# Side-chain swaps in an antibody Fv against a DUF1805 protein

The target was a DUF1805 domain-containing protein from Planctomycetia.

Target sequence: MFREGIWILMDLNDFKKTCHQLERPLLVISGSKGCLTCGYLSMDSFERNGDAAAIVRGVNTYEEMLLALVQEVSSRAEALGVQVGMTGEAALKLLR

Starting Fv, numbered sequentially along each chain: VH: EVTLKESGPALVKPTQTLTLTCTFSGFSLSLFEIGVGWIRQPPGKALEWLANIYHEDYKTYNPSLKNRLTISKDTSKNQVVLTMTNMDPVDTATYYCARVYLNSFDVWGQGTMVTVSS VL: DIQMTQSPSSLSASVGDRVTITCLASEDIDGVLAWYQQKPGKAPKLLIYAADNLQSGVPSRFSGSGSGTDYTLTISSLQPEDFATYYCQQDYGFKATFGGGTKVEIK

The two are predicted to dock like this:
């Protein structure tokens, strides 16, 4: 079995983490400036409401969200420097 | 220029452990978004994913083979090592290593044929 | 485990034909899908990543589409060099699986 390595990923204590278990877990990690979400949520909704948001896809855990690459970015998140292709971790640092 | 090359034995006897080394250049596993994976292909058959390793030793394994596989890296040598225990003739295949980026295998080695027979 | 069912398993087509290959995932993979081309005796080559993004250096006659469980690779005008076996691959939850492959042959 894989020995549970201590991943040197960012500390999420300053973030609100939400998981609602559906067929897949609906995952959100929120900082003070905006959030990183899984594929359940729509970018159109974030854009209409003026949220700073980034979406990663294909994830089942918060750890996977940090490793995954951002595929969609709202206009407000882009203004904070969030870009498609950065890791979820890098995006969260900008959304803290 | 990104390259990967597989090395290891061409012939393995049943029950033995296979050890394969992927030597790569042109990128580093110290980048969070980059990994190295192993994929095999039995002659005339489909591709089968085996395992990936990412930076900081994050590892993923094919669930059906997980008890036989170990993946590791040596970043000082730009190498990734796969071991597969209890080899059987059905494990005869070409074994590839490949760079993982964006949940895809974007650069592949040439592959190495491993035959498992008495 | 997410199974990928690829169809057809083989097809014959003429140069200039529009070719469509499909993959059906056993679960929603949220666009986390790649397409590969493999010629005999060679390693696979990435064509499409994240369902519909063309890999650098791949001719524009290749395109990917789809969402949820249903994905398609299209070759808009088949060329002689496109004879190969094509594979889809998903990586939802960082556990990849490949489709069974589609062999494309000249008629």
């Amino acid at each position: 079995m894989f020995r549970e390595g201590i991943w040197i990923l960012m500390d999420l204590n300053d973030f609100k983490k939400t998981c609602h278990q559906l067929e897949r877990p609906l995952l959100v990690i929120s900082g003070s400036k905006g959030c990183l979400t899984c594929g359940y949520l729509s970018m159109d909704s974030f854009e209409r409401n003026g949220d700073a948001a980034a979406i990663v896809r294909g994830v089942n855990t918060y750890e996977e969200m940090l490793l995954a690459l951002v595929q969609e970015v709202s206009s407000r998140a882009e203004a904070l420097g969030v870009q498609v292709g950065m890791t979820g971790e890098a995006a969260l640092k900008l959304l803290r | 220029e990104v390259t990967l090359k597989e090395s290891g034995p061409a012939l393995v006897k049943p029950t033995q452990t296979l050890t394969l080394t992927c030597t790569f250049s042109g990128f580093s596993l110290s980048l969070f978004e980059i990994g190295v994976g192993w994929i095999r292909q039995p002659p005339g058959k489909a591709l089968e994913w085996l395992a990936n390793i990412y930076h900081e030793d994050y590892k993923t394994y094919n669930p059906s083979l997980k008890n036989r596989l170990t993946i590791s890296k040596d970043t000082s040598k730009n190498q990734v090592v796969l071991t597969m225990t209890n080899m059987d003739p059905v494990d005869t295949a070409t074994y590839y290593c490949a760079r993982v980026y964006l949940n895809s295998f974007d650069v592949w080695g040439q592959g190495t044929m491993v035959t498992v027979s008495s | 485990d997410i199974q990928m069912t690829q169809s057809p398993s083989s097809l014959s087509a003429s140069v200039g034909d529009r070719v469509t290959i499909t993959c059906l995932a056993s679960e929603d993979i949220d666009g986390v899908l790649a397409w590969y081309q493999q010629k005999p005796g060679k390693a696979p080559k990435l064509l499409i990543y994240a369902a519909d993004n063309l890999q650098s250096g791949v001719p524009s006659r290749f395109s990917g589409s789809g969402s949820g469980t249903d994905y398609t690779l299209t070759i808009s005008s088949l060329q002689p060099e496109d004879f190969a076996t094509y594979y889809c691959q998903q990586d939802y939850g960082f556990k990849a699986t490949f489709g069974g492959g589609t062999k494309v042959e000249i008629k």

All structures and binding outcomes here were predicted by computation, and none came from an assay.

## Light-chain CDR3

The first candidate carried light Tyr92→Asp. The tyrosine had hydrogen-bonded to target Arg24 and rested against Arg24 and Gly58. In the prediction, the swap appeared to compromise binding. No reliable pose emerged, but a short carboxylate probably could not cover the surface that the ring had.

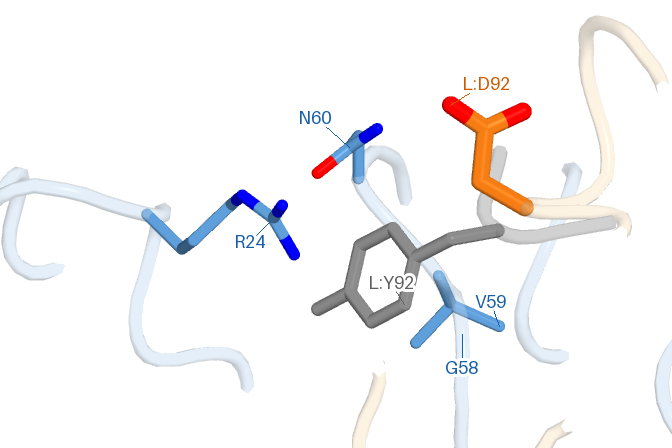
Light Tyr92→Asp is laid onto the parent's pose, with the old side chain gray, the new one orange, and target Arg24, Gly58, Val59 and Asn60 blue. Throughout, dashed lines are the polar contacts of just the one model drawn; only those that persist from model to model count as bonds in the text.

Light Phe94→Asn replaced a ring that lay against target Glu64, Leu67 and Ala68. According to the model, it likely diminished binding. The complex could not be placed with confidence; a small amide was presumably a poor partner for the nonpolar leucine and alanine.

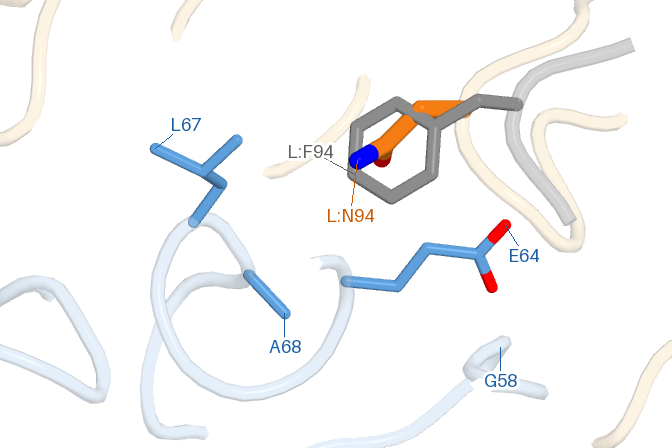
Light Phe94→Asn is shown with target Glu64, Leu67 and Ala68.

Next came light Phe94→Leu, at the same contact with target Glu64, Leu67 and Ala68. It hurt predicted binding, and the starting Fv remained the parent sequence. The pose was again uncertain. Since leucine is also nonpolar, the size or flatness of the ring seemed to matter.

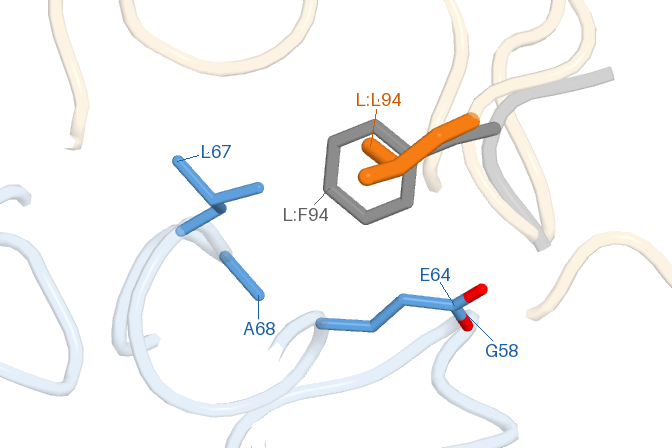
Light Phe94→Leu is shown with target Glu64, Leu67 and Ala68.

## Heavy-chain CDR2 and CDR3

Heavy Glu56→His changed a CDR2 residue that touched target Trp7 and Ile8. Placed in the parent sequence, it boosted modelled binding and was carried forward. Histidine kept both contacts and reached target Leu9. The benefit may have come from that packing, or simply from removing a charge beside nonpolar residues.

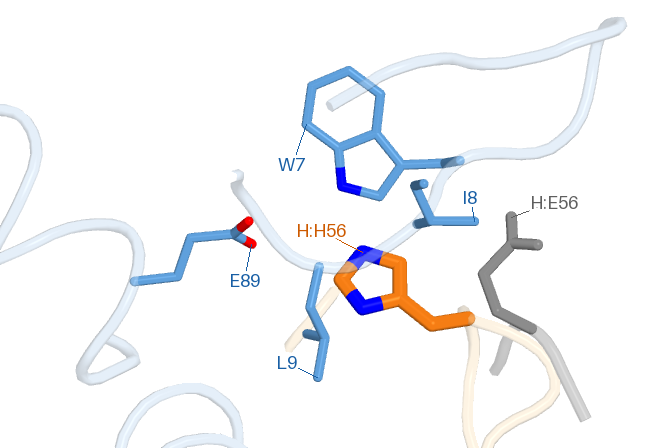
Heavy Glu56→His is shown with target Trp7, Ile8 and Leu9.

Heavy Leu102→Asn altered a CDR3 residue that leaned on target Leu69. In silico, affinity improved greatly, and this candidate became the parent sequence. Asparagine stayed against Leu69 and added a hydrogen bond to target Gln71. Being close to leucine in shape, it plausibly filled the same space while offering the glutamine a polar partner.

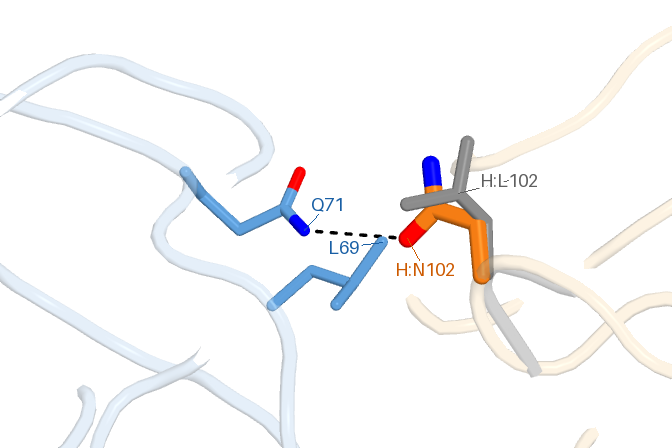
Heavy Leu102→Asn is shown with target Leu69 and Gln71.

## Light-chain CDR1 and heavy-chain CDR2

Light Asp30→Glu lengthened a side chain that lay against target Arg57 and formed a salt bridge with it. The swap appeared neutral in the prediction and was not kept. Glutamate still touched Arg57 but traded the salt bridge for a hydrogen bond to the target Gly58 backbone, while heavy Asn102 lost its bond to target Gln71. Gains and losses may have cancelled.

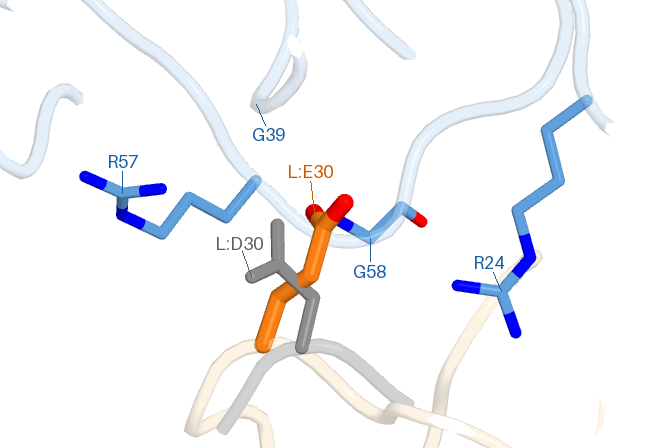
Light Asp30→Glu is shown with target Arg24, Arg57 and Gly58.

Heavy Tyr61→Trp enlarged a residue with no consistent target contact. By the model's account, it likely had no effect on binding, and tyrosine stayed. The indole reached target Glu4, a contact near the end of the chain that was perhaps too peripheral to matter.

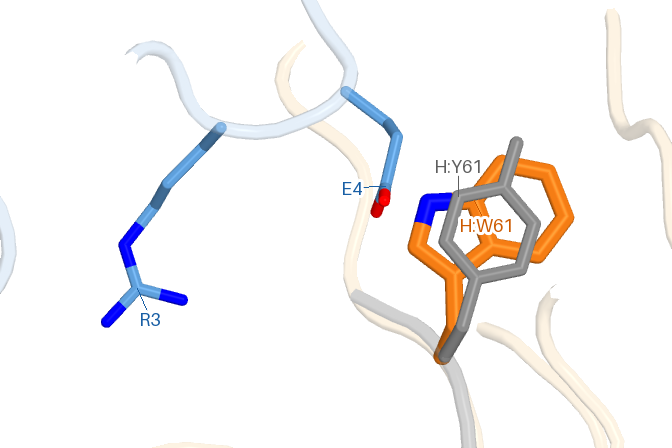
Heavy Tyr61→Trp is shown with target Arg3 and Glu4.

The next candidate, heavy Tyr58→Asp, removed a ring that sat against target Trp7 and Leu67. It hurt predicted binding badly and was dropped. No dependable pose was obtained. Lost packing was a likely cause, possibly compounded by repulsion from nearby target Glu63 and Glu64.

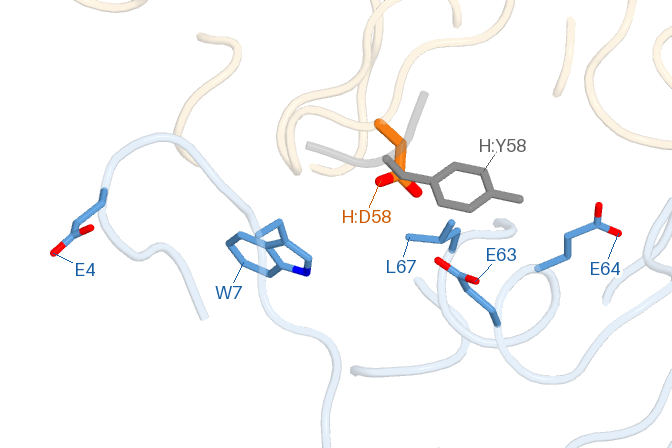
Heavy Tyr58→Asp is shown with target Trp7, Glu63, Glu64 and Leu67.

Heavy His56→Glu restored the starting residue where histidine now touched target Trp7 and Leu9. In this parent sequence, it impaired modelled binding, so histidine stayed. Glutamate only grazed target Gly5 and Ile6, and heavy Asn102 lost its bond to target Gln71, although heavy Phe32 and Tyr58 gained contacts with target Leu67 and Glu63, respectively. An acid again seemed poorly suited here.

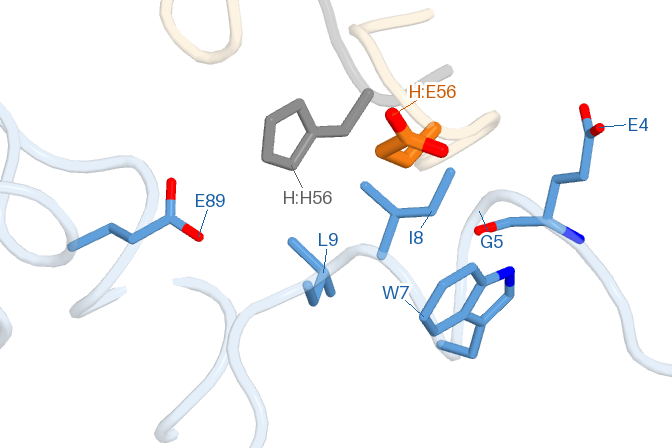
Heavy His56→Glu is shown with target Gly5, Trp7 and Leu9.

## Across the heavy-chain loops

Heavy Asn103→Arg put a long, charged side chain at a CDR3 position that had no lasting hold on the target. Computed affinity improved, and the swap joined the parent sequence. Arginine hydrogen-bonded to the backbone of target Arg57 and Gly58. Light Asp30 also gained a bond to that Gly58 backbone, and light Tyr92 met target Asn60. Arginine's length probably brought its donors to carbonyls that asparagine could not reach.

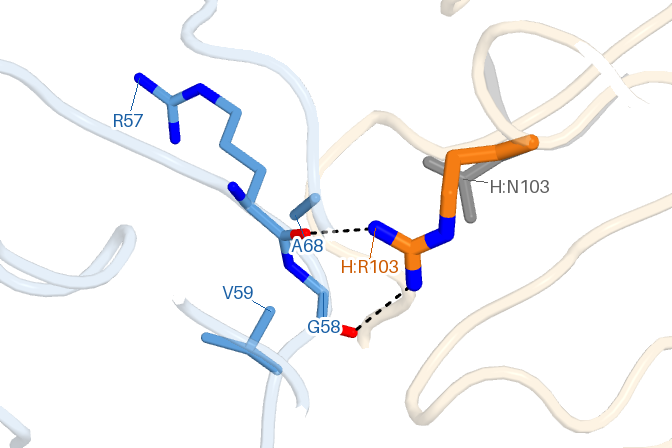
Heavy Asn103→Arg is shown with target Arg57, Gly58 and Val59.

Heavy Glu33→Leu replaced a CDR1 residue that only brushed target Leu69 and Thr87. In the prediction, it appeared to compromise binding and was set aside. Leucine settled against Thr87, but the pose shifted. Heavy His56 gained packing and a hydrogen bond with target Trp7, while heavy Tyr58 left target Gly5 and light Tyr92 lost its bond to target Arg24. The rearrangement may have cost more than it returned.

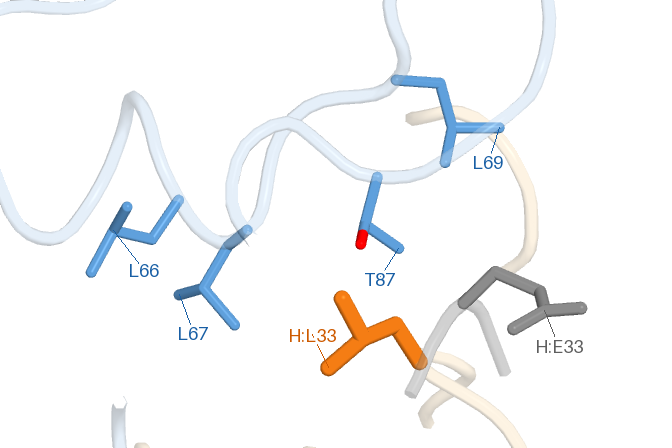
Heavy Glu33→Leu is shown with target Leu67, Leu69 and Thr87.

Heavy Asp57→Val changed a CDR2 residue that made no stable contact with the target. The model suggested no effect on binding, and aspartate was retained. Valine merely skimmed target Gly5, probably burying too little surface to count.

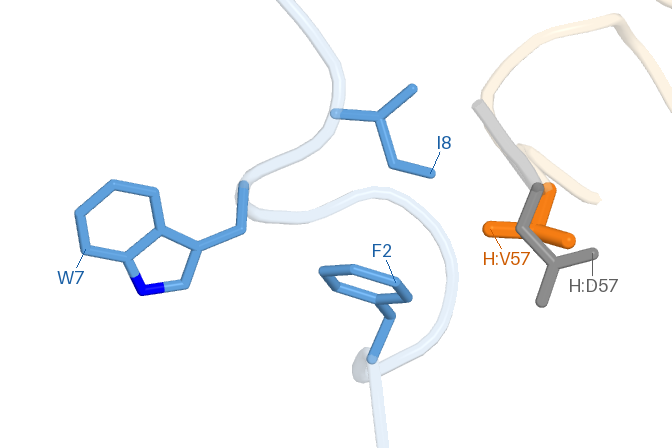
Heavy Asp57→Val is shown with target Phe2, Trp7 and Ile8.

Then came heavy Tyr58→His, where tyrosine lay against target Gly5 and Leu67. It hurt predicted binding and was not adopted. Histidine kept Leu67 and both touched and hydrogen-bonded to target Glu63. The new bond apparently did not make up for a smaller, more polar ring.

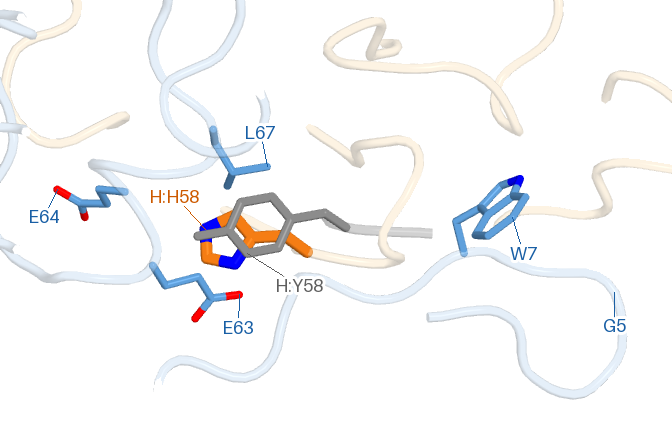
Heavy Tyr58→His is shown with target Gly5, Glu63 and Leu67.

## Both CDR3 loops and heavy-chain CDR2

Light Tyr92→Phe removed the hydroxyl from a residue that hydrogen-bonded to target Arg24 and covered Arg24, Gly58 and Asn60. Introduced into the parent sequence, it left modelled binding about the same and was not carried forward. Phenylalanine lost the bond but kept the packing. Together with the aspartate result, this pointed to the ring as the useful part.

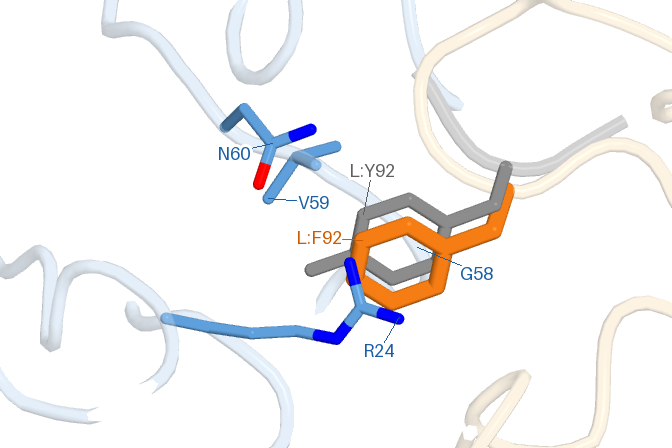
Light Tyr92→Phe is shown with target Arg24, Gly58 and Asn60.

Heavy His56→Gly deleted a side chain that by now only grazed target Leu9. In silico, affinity was on par with the parent sequence, which stayed unchanged. Glycine made no persistent contact, and heavy Tyr58 lost touch with target Gly5. The earlier gain here therefore seemed to owe more to losing glutamate than to histidine's packing.

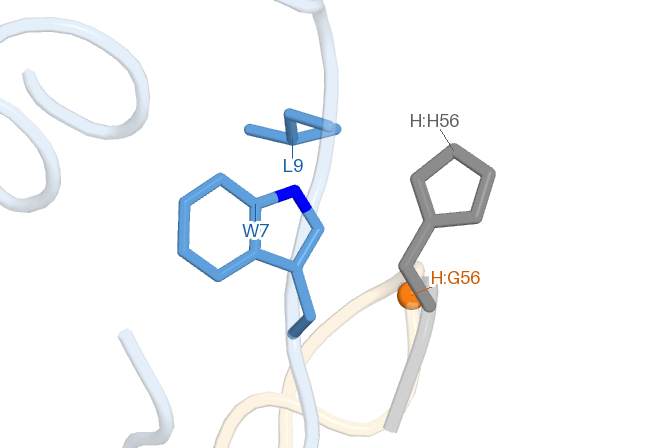
Heavy His56→Gly is shown with target Trp7 and Leu9.

Heavy Arg103→Trp replaced the residue bonded to the backbone of target Arg57 and Gly58. In the prediction, it appeared to compromise binding severely, and arginine stayed. Tryptophan lay against target Arg57 and Gln71 without those bonds. Heavy His56 gained contact with target Trp7, but light Asp30 lost its bond to target Gly58, light Val32 left target Arg57, and heavy Tyr58 left target Gly5. The rigid indole probably disrupted a polar network shared by both chains.

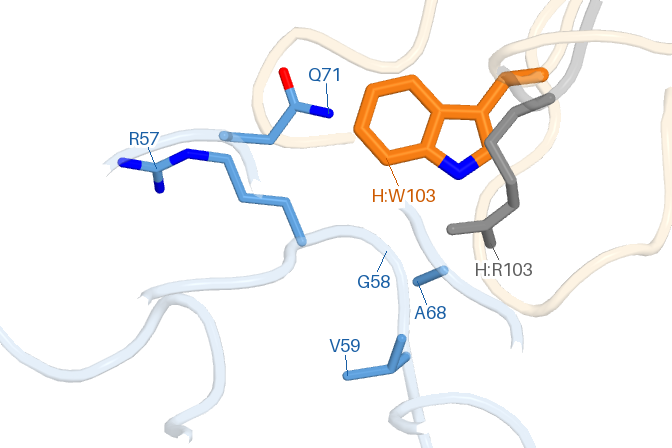
Heavy Arg103→Trp is shown with target Arg57, Gly58 and Gln71.

## Heavy-chain CDR1 and CDR2

Heavy Phe32→Pro exchanged a ring that rested on target Thr87 and Glu89. According to the model, it likely enhanced binding, and it entered the parent sequence. Proline kept only Thr87, while neighbouring heavy Glu33 settled against target Leu69. Proline may have steadied the loop, though the contacts alone did not clearly explain the gain.

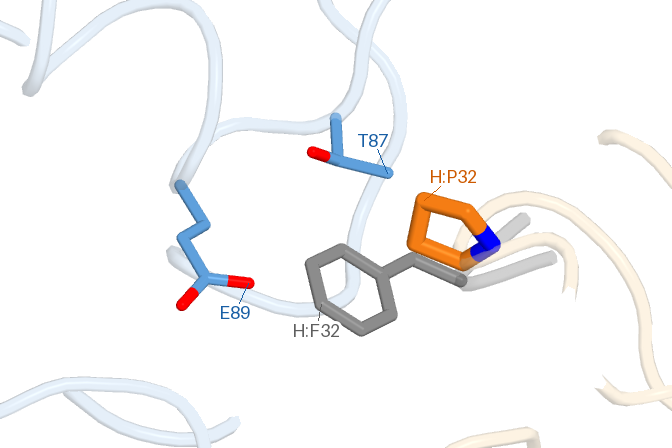
Heavy Phe32→Pro is shown with target Thr87 and Glu89.

Heavy Tyr58→Trp followed, enlarging a ring that touched target Leu67. It hurt predicted binding and was not kept. Tryptophan retained Leu67 and added target Glu64, so the contacts offered no obvious cause; the bulkier ring may have fitted less comfortably against the helix.

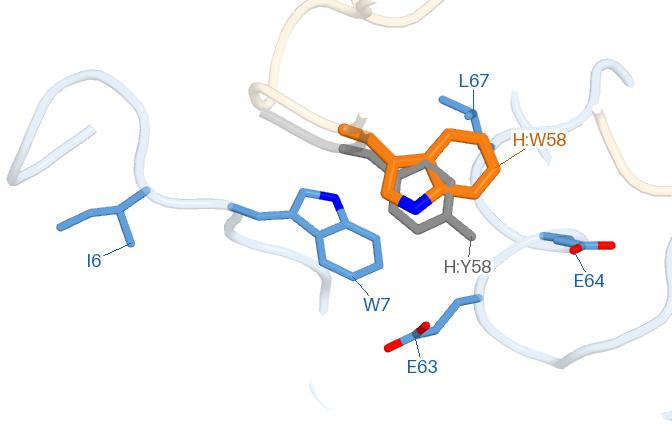
Heavy Tyr58→Trp is shown with target Trp7, Glu64 and Leu67.

## The whole interface

The best design combined heavy Phe32→Pro/Glu56→His/Leu102→Asn/Asn103→Arg with the unchanged light chain. It was predicted to bind far better than the start, with a confidently modelled interface.

Final sequence: VH: EVTLKESGPALVKPTQTLTLTCTFSGFSLSLPEIGVGWIRQPPGKALEWLANIYHHDYKTYNPSLKNRLTISKDTSKNQVVLTMTNMDPVDTATYYCARVYNRSFDVWGQGTMVTVSS VL: DIQMTQSPSSLSASVGDRVTITCLASEDIDGVLAWYQQKPGKAPKLLIYAADNLQSGVPSRFSGSGSGTDYTLTISSLQPEDFATYYCQQDYGFKATFGGGTKVEIK

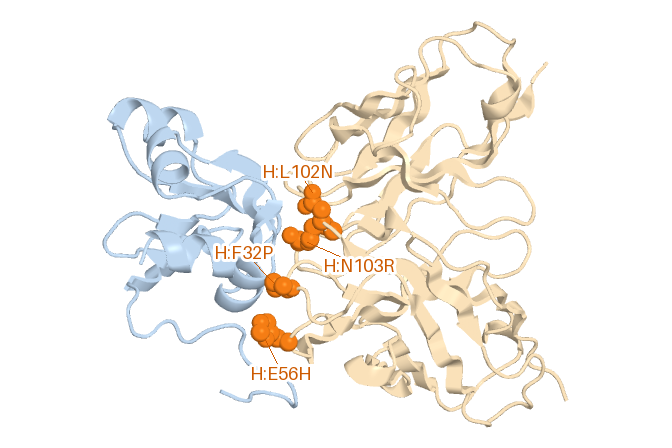
The final complex is shown with the target pale blue, the binder pale orange, and side chains that differ from the start as orange spheres.

The predictions favored aromatic rings at three positions: tyrosine or phenylalanine at light 92 against target Arg24, Gly58 and Asn60, phenylalanine at light 94 against target Glu64, Leu67 and Ala68, and tyrosine at heavy 58 against target Leu67. In heavy CDR3 they favored hydrogen bonding, with a compact amide at 102 for target Gln71 and a long donor at 103 for the target Arg57–Gly58 backbone. Proline was preferred at heavy 32, beside target Thr87. Light Glu27 and Asp30 supplied salt bridges to target Arg24 and Arg57, though neither charge was tested by removal.

The predictions argued against acids at heavy 56, heavy 58 and light 92, smaller nonaromatic residues at light 94, histidine or tryptophan at heavy 58, leucine at heavy 33, and tryptophan at heavy 103. Added contacts at the rim, from heavy 57 or 61, brought no computed benefit.